Fitting an antibody to an SCP2 domain

The target, an SCP2 domain-containing protein from Actinomycetota: MNDTRTIQFRVVMAKNDERVDGPDDADTVATIAKADAAMDPTVAFMRGKLKITGPTGPLFDALSSGRAAEVIARLLAG

The starting antibody Fv: VH: EVQLQESGPGLVKPSQSLSLTCTVTGYSITDGVFWNWLRQLPGNKLEWMGYINDDGYTIYNPSLKRRISITRDTSKNQFFLQLNSVTTEDTATYYCARQEQDEHAAMDYWGQGTSVTVSS VL: DIQMTQTTSSLSASLGDRVTISCRASQDIYELLNWYQQKPDGTVKLLIYYADELESGVPSRFSGSGSGTDYSLTISNLDQDDIATYFCQQLKNLPMTFGGGTKLEIK

This is the structural model for those sequences.
Amino acid sequence: MNDTRTIQFRVVMAKNDERVDGPDDADTVATIAKADAAMDPTVAFMRGKLKITGPTGPLFDALSSGRAAEVIARLLAG
Amino acid sequence: EVQLQESGPGLVKPSQSLSLTCTVTGYSITDGVFWNWLRQLPGNKLEWMGYINDDGYTIYNPSLKRRISITRDTSKNQFFLQLNSVTTEDTATYYCARQEQDEHAAMDYWGQGTSVTVSS
Amino acid sequence: DIQMTQTTSSLSASLGDRVTISCRASQDIYELLNWYQQKPDGTVKLLIYYADELESGVPSRFSGSGSGTDYSLTISNLDQDDIATYFCQQLKNLPMTFGGGTKLEIK
Repeated sequence: MNDTRTIQFRVVMAKNDERVDGPDDADTVATIAKADAAMDPTVAFMRGKLKITGPTGPLFDALSSGRAAEVIARLLAG
Repeated sequence: EVQLQESGPGLVKPSQSLSLTCTVTGYSITDGVFWNWLRQLPGNKLEWMGYINDDGYTIYNPSLKRRISITRDTSKNQFFLQLNSVTTEDTATYYCARQEQDEHAAMDYWGQGTSVTVSS
Repeated sequence: DIQMTQTTSSLSASLGDRVTISCRASQDIYELLNWYQQKPDGTVKLLIYYADELESGVPSRFSGSGSGTDYSLTISNLDQDDIATYFCQQLKNLPMTFGGGTKLEIK
């Protein structure tokens, strides 16, 4: 895939407590709750737990490359 | 009522490509779900092959990633399977199935299945 | 990949019986397990999702249970219509994987 669009990941740790990776003006923002963040992120997306705003392409690129799992795990760990 | 129907050639020669169509009625393939291909190999071995989502993006089983392509034609409400460089090991009954995008992510509608034999 | 094992490949029972079909995962799948019925003509239906949730329109004599790595499908009051092969499927990780199936016959 040849997608130049950007993605931001957010892990919601608690009310008003989010850990963020990626630009604030990203084309796609992917958000997951702490309780779901250990789940395989592709499965989380299929189950509606990894929620996005914007196009799905940047998420699928991050899923297929392994970057989504890597980023979410890092944010979860702190 | 949602219905899925597989179609395509029942016989394919080794080294060629297998091409199948899933025709969907009663639901738009652009409406918020995942469209899967599966196959049942000899010995009741069900294998998930991959899906295309409502936006046209795909995820494939890594075992098939270099040989598989899933595409769609939204104007005909169809999605397609292409499996390249087939061998007799690809002889199976092929299914298409709808998978909900919800906390259960279950495959709630399946096609009837279509038998494909790979043989000289 | 997560391996799903159904150690019983076929079983035979009488009308009205109660049978239990077992499914074991190679690792904890956190109840992310579905059951499917494949009729002799090859048609497939979803029966149970999330280990124990009954799909709409499925008779209540079907039930699912289990946790961790061990799951089961119970069919009570066996009916002629229950002649089929039953598959478990995990959704914990991709690729989604299936058990080898358990063929049920009514004697």

The site includes two helical stretches of the target, T42 to R47 and T56 to F60, with nearby loop residues such as R5. Each antibody chain is numbered sequentially. All structures and effects here come from computation, with no experiment behind them. Each step modifies the incumbent, the best design so far, and is compared with it.

1. What do heavy-chain N53D and D102G do? N53, in CDR-H2, rests against target F60, while D102, in CDR-H3, shares a backbone hydrogen bond with target M46. Predicted affinity falls sharply. The variant has no reliable binding pose, so contacts cannot explain why.

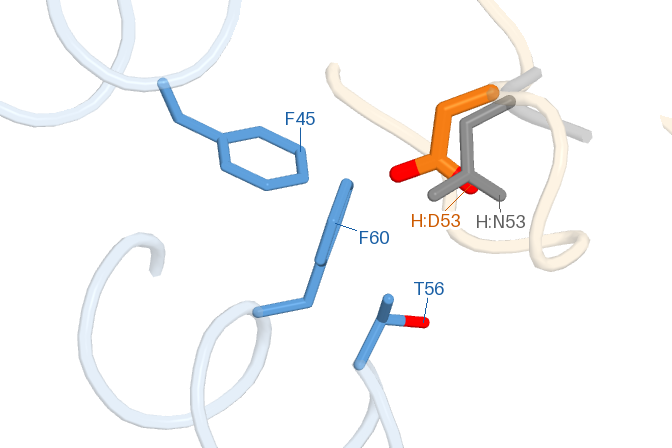
Heavy-chain N53D overlaid near target F45, T56 and F60, with the old side chain gray, the new one orange and the target blue. Each close-up shows one of several predicted models, with close polar atoms joined by dashes; the text follows the consensus of the predictions, so the two can differ.

2. How do heavy-chain Y57Q and E103A fare with light-chain L94S? Y57 hydrogen-bonds to target R5 and covers target G57 and F60. E103 engages target R47 and K49, and L94 touches target T42 and V43. This is a far poorer predicted binder. No dependable pose emerges, perhaps because several separate patches are disturbed at once.

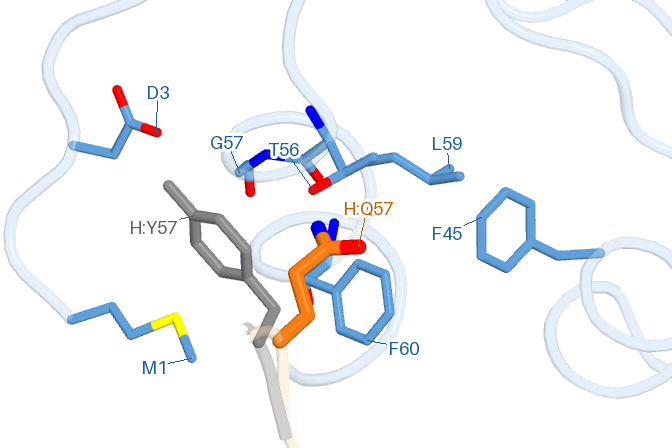
Heavy-chain Y57Q overlaid near target T56, G57 and F60.

3. What if heavy-chain Y57Q comes with F34L and T58A on the same chain? Besides Y57, this replaces F34, which lies against target F45 and M46, and T58, which grazes target F60. The changes are predicted to impair binding severely. The pose is uncertain, though losing aromatic surface may matter.

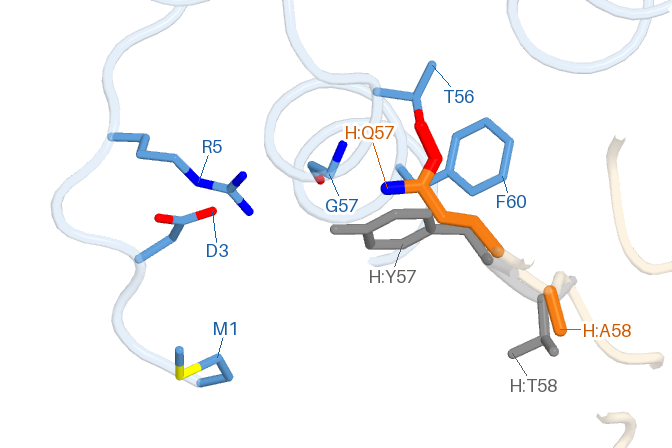
Heavy-chain Y57Q and T58A near target R5, G57 and F60.

4. And heavy-chain F34L and Y57Q with D102G? The same rings are replaced, along with the residue bonded to target M46's backbone. A much weaker binder is expected, again without a settled pose. Y57Q recurs in these setbacks, but is never tested alone.

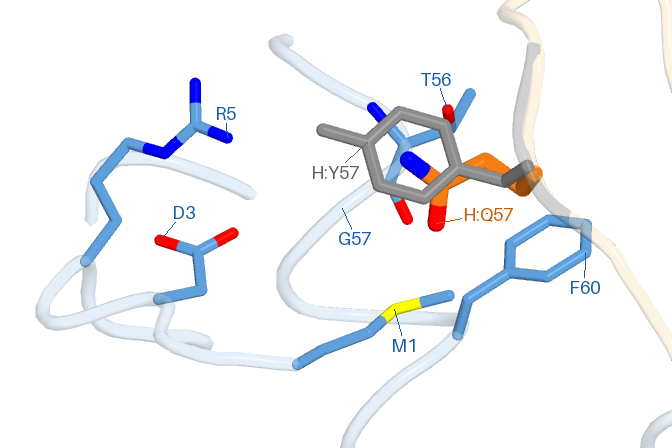
Heavy-chain Y57Q overlaid near target R5, G57 and F60.

5. What about heavy-chain N53D, Y57D and Q101M? N53 and Y57 both touch target F60, while Q101, in CDR-H3, hydrogen-bonds to target F45's backbone and contacts target M46. Predicted affinity rises, and all three changes enter the incumbent. The antibody shifts: D53 hydrogen-bonds to target T56's side chain and backbone, D57 forms a salt bridge with target R5 and bonds to target G57's backbone, and M101 lies against target F45 and M46. Heavy-chain Y51 also turns to target T56. The aspartates plausibly suit this patch of hydrogen-bond donors and positive charge, though credit is shared.

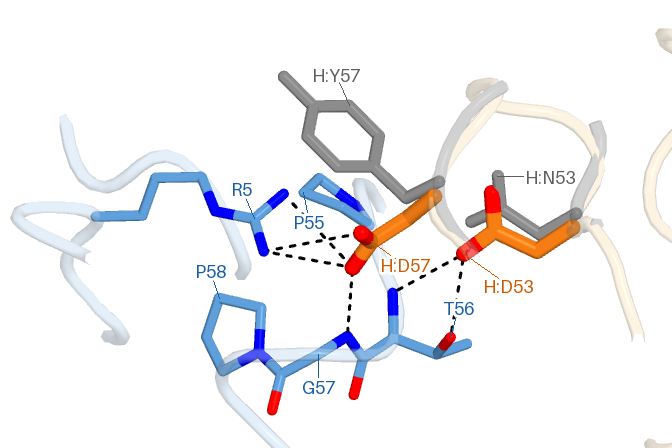
Heavy-chain Y57D and N53D overlaid near target R5, P55, T56 and G57.

6. How do heavy-chain D55E and light-chain L94S compare? D55 sits against target G54 and P55, hydrogen-bonding to the former's backbone, and L94, in CDR-L3, now touches target F60. The pair is predicted to impair binding. E55 stays in contact without the hydrogen bond, while S94 has no lasting partner. Giving up hydrophobic contact with the target's phenylalanine is a likely cost.

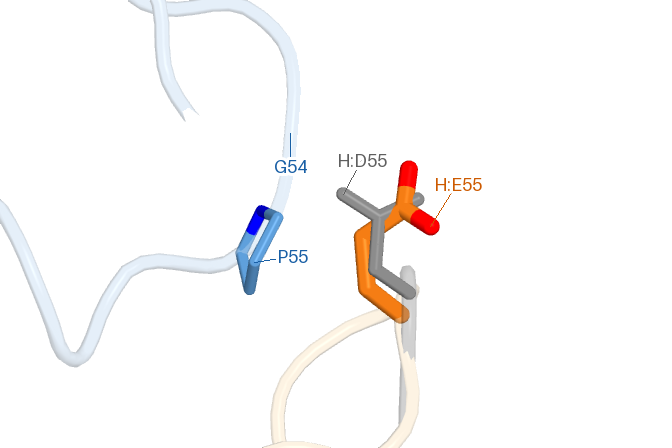
Heavy-chain D55E beside target G54 and P55.

7. What happens with heavy-chain D55S and D57E plus light-chain Y30H? D55 bonds to target G54, D57 pairs with target R5, and Y30, in CDR-L1, touches target V43. Predicted affinity is essentially unchanged, so the incumbent stays. E57 keeps the salt bridge and H30 the valine contact. The backbone bonds to target G54 and G57 disappear, suggesting that neither is essential.

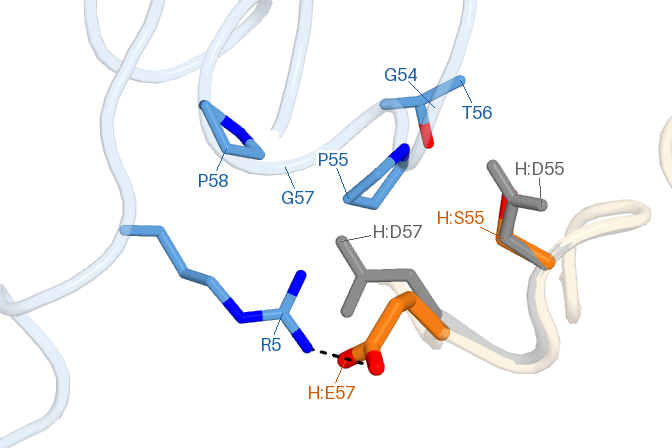
Heavy-chain D57E and D55S near target R5, G54, P55 and G57.

8. What do light-chain Y50W and L94V bring? Y50, in CDR-L2, hydrogen-bonds to target M46's backbone and leans on target R47; L94 meets target F60. The result is a poorer predicted binder. W50 and V94 still touch those side chains, but the bond to M46 is gone. Tyrosine's hydroxyl may be what tryptophan cannot replace, although the smaller valine could contribute.

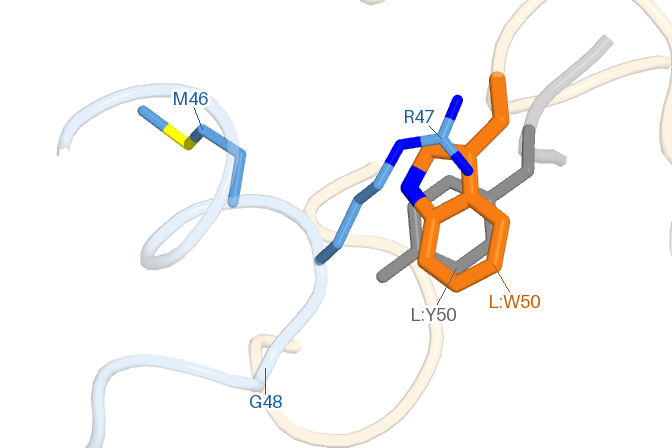
Light-chain Y50W beside target M46, R47 and G48.

9. How does heavy-chain D102G combine with light-chain K92Y? D102 now only skims target R47, G48 and K51, and K92, in CDR-L3, touches target V43. The combination is predicted to improve binding and becomes the incumbent. Y92 hydrogen-bonds to target D40 and spreads over target T42 and V43, while G102 makes only light contact. A ring with a polar tip seems well matched to this mixed surface, though glycine may help too.

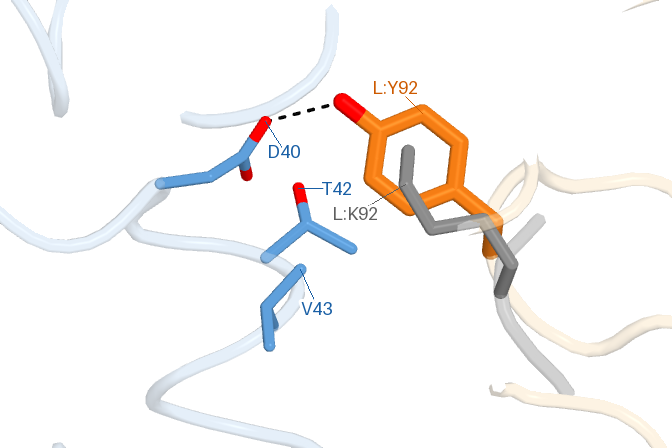
Light-chain K92Y beside target D40, T42 and V43.

10. What follows from heavy-chain A105L and light-chain Y30N? A105, in CDR-H3, just reaches target M46, and Y30 rests on target V43. Predicted affinity drops steeply. Yet L105 meets target F45 and M46, and N30 adds a hydrogen bond to target D40. Meanwhile light-chain Y92 loses target V43. The larger leucine may displace its neighbours, but the contacts do not clearly explain so large a drop.

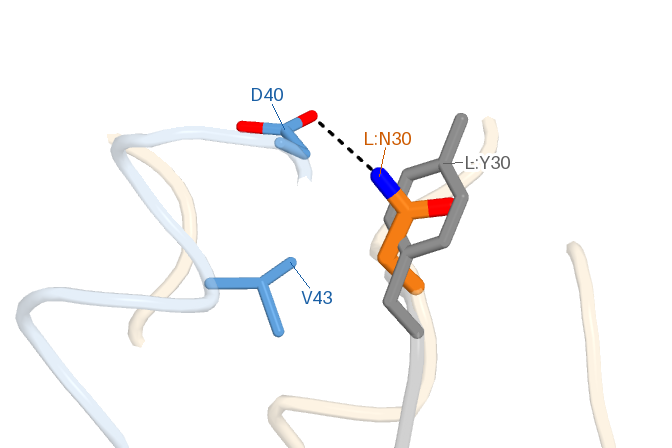
Light-chain Y30N beside target D40 and V43.

11. What about light-chain E31L and L32I, both in CDR-L1? E31 brushes target R47, and L32 sits against target V43 and M46. The variant is expected to be a far weaker binder. Its pose is unreliable; possibly isoleucine's earlier branch fits badly, or the negative charge near the target's arginine is missed.

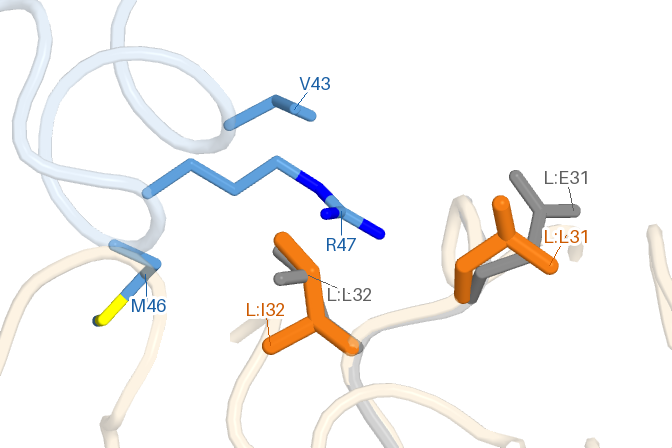
Light-chain L32I and E31L overlaid near target V43, M46 and R47.

12. How does heavy-chain D53E fare with light-chain L32K and L91G? D53 holds target T56 through hydrogen bonds, and both leucines touch target M46. These changes are predicted to impair binding greatly. No trustworthy pose results. Replacing the methionine's hydrophobic partners with a charge and a gap is probably costly, and glutamate may overreach.

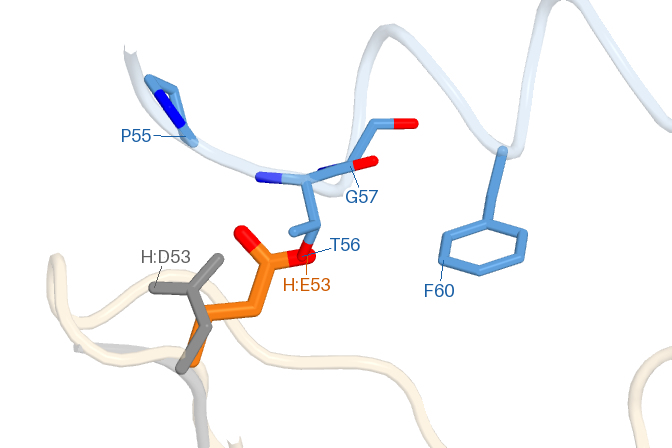
Heavy-chain D53E overlaid near target P55, T56 and G57.

13. What comes of heavy-chain D57K with light-chain L91A and Y92L? The old residues engage target R5, M46 and D40, respectively. Predicted affinity falls a long way. The pose is unresolved, but lysine would face a like charge on the target, alanine offers less surface, and leucine lacks tyrosine's hydroxyl.

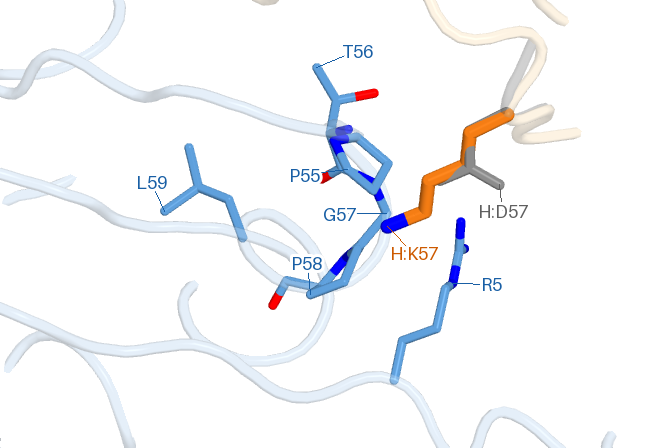
Heavy-chain D57K overlaid near target R5, P55 and G57.

14. What if heavy-chain D57E is paired with light-chain Y50M? D57 bridges to target R5, while Y50 bonds to target M46's backbone and touches target R47. This is a much poorer predicted binder. E57 retains the salt bridge, but M50 loses both the hydrogen bond and the arginine contact. Since D57E appears tolerated in step 7, Y50M is the likelier cause.

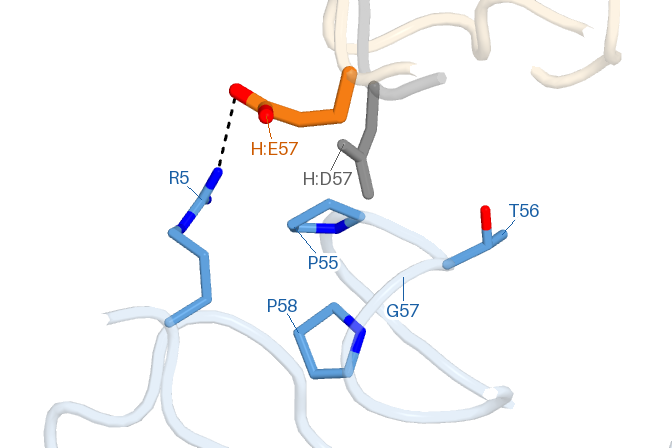
Heavy-chain D57E near target R5, P55 and G57.

15. How do light-chain Y50W, Y92Q and L94F act together? Y50 engages target M46 and R47, Y92 covers target D40, T42 and V43, and L94 meets target F60. A far weaker binder is expected. With no credible pose, the loss of both tyrosines and crowding from the new phenylalanine remain guesses.

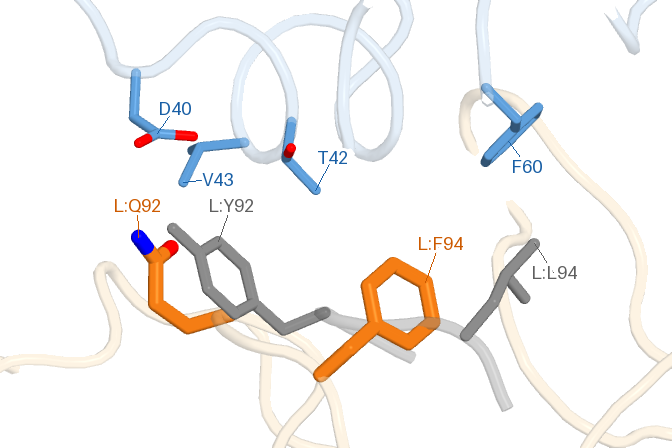
Light-chain Y92Q and L94F near target D40, T42, V43 and F60.

16. What do heavy-chain D57Y and G102D, the starting residues, do here? D57 pairs with target R5, and G102 skims target F45 through G48. Predicted affinity falls. Y57 touches target P55 and G57 but forms no salt bridge, and D102 finds no steady partner. This fits a preference for an acid facing the target's arginine, although the changes are not separated.

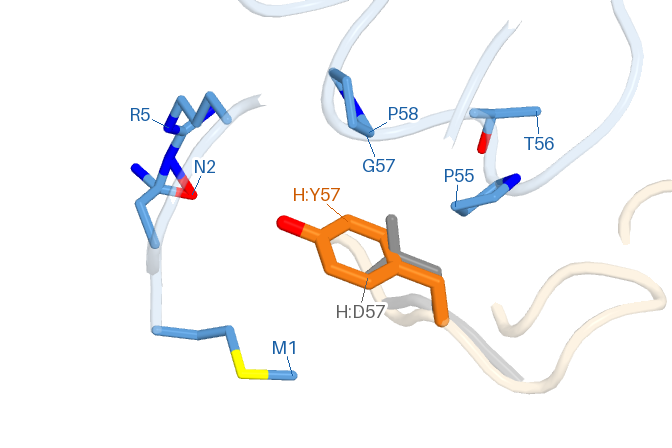
Heavy-chain D57Y near target R5, P55 and G57.

17. What about heavy-chain F34L and D54Y? F34, in CDR-H1, now lies against target T56, and D54, in CDR-H2, has no consistent target contact. The variant is expected to be a stronger binder and takes over as the incumbent. Y54 hydrogen-bonds to target G54's backbone and rests on target G54 and T56, while L34 only grazes that threonine. Heavy-chain G102 gains a backbone hydrogen bond to target G48. Putting an idle position to work probably helps, though the leucine's share is unknown.

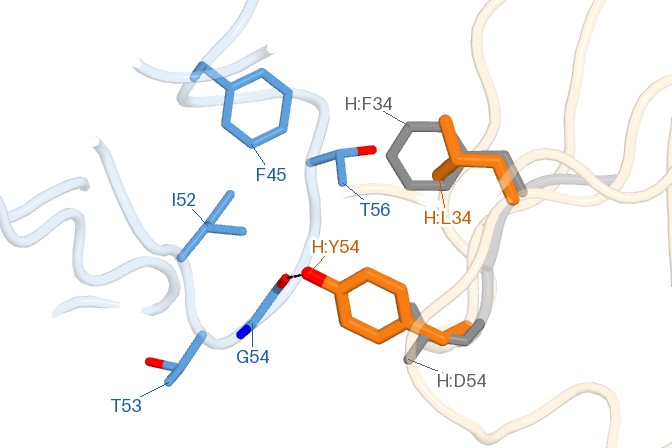
Heavy-chain D54Y and F34L near target F45, G54 and T56.

18. How do heavy-chain G102Y and light-chain Y92H fare? G102 bonds to target G48 backbone to backbone, and Y92 engages target D40, T42 and V43. They are predicted to impair binding substantially. Both hydrogen bonds vanish, leaving only glancing contacts. Histidine may be too short, and tyrosine may deny the heavy-chain loop a shape that glycine allows.

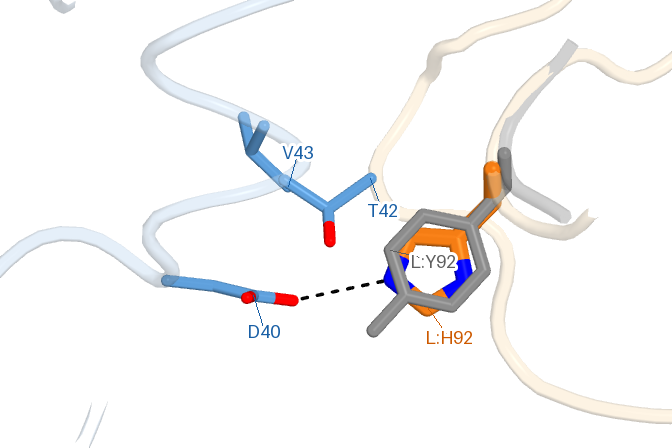
Light-chain Y92H beside target D40, T42 and V43.

The best design is the one from step 17, a far better predicted binder than the start, with a confidently modelled interface. It carries heavy-chain F34L, N53D, D54Y, Y57D, Q101M and D102G, and light-chain K92Y.

Its sequence: VH: EVQLQESGPGLVKPSQSLSLTCTVTGYSITDGVLWNWLRQLPGNKLEWMGYIDYDGDTIYNPSLKRRISITRDTSKNQFFLQLNSVTTEDTATYYCARQEMGEHAAMDYWGQGTSVTVSS VL: DIQMTQTTSSLSASLGDRVTISCRASQDIYELLNWYQQKPDGTVKLLIYYADELESGVPSRFSGSGSGTDYSLTISNLDQDDIATYFCQQLYNLPMTFGGGTKLEIK

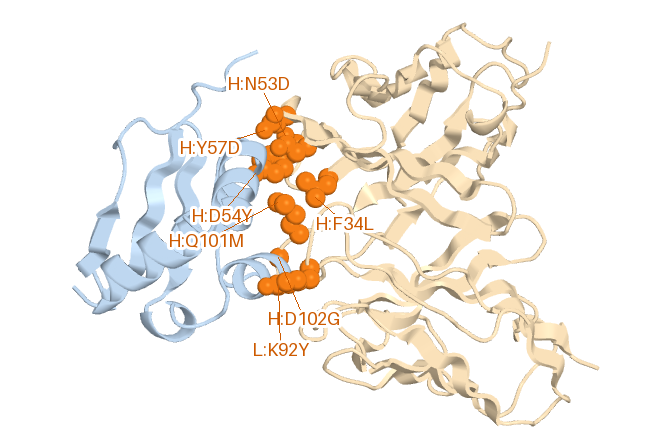
The final complex, with the target pale blue, the binder pale orange and side chains that differ from the start as orange spheres.

So what does this target want? Along target G54 to G57 and at R5, the predictions favor polar partners from the heavy chain: aspartate at 53 and tyrosine at 51 for target T56, tyrosine at 54 for target G54's backbone, and an acid at 57 for the arginine. Heavy-chain 55 looks more forgiving.

Around target V43, F45, M46 and F60, they favor moderately sized hydrophobic residues: light-chain leucines at 32, 91 and 94, and heavy-chain I59, M101 and a small A105. Light-chain tyrosines at 50 and 92 add hydrogen bonds to target M46's backbone and D40, and heavy-chain G102 lets the backbone meet target G48.

The predictions disfavor replacing those light-chain tyrosines, shrinking or charging the leucines, putting a positive charge opposite target R5, and adding bulk at heavy-chain 102 or 105. Because every step combines changes, each preference is an inference from the pattern.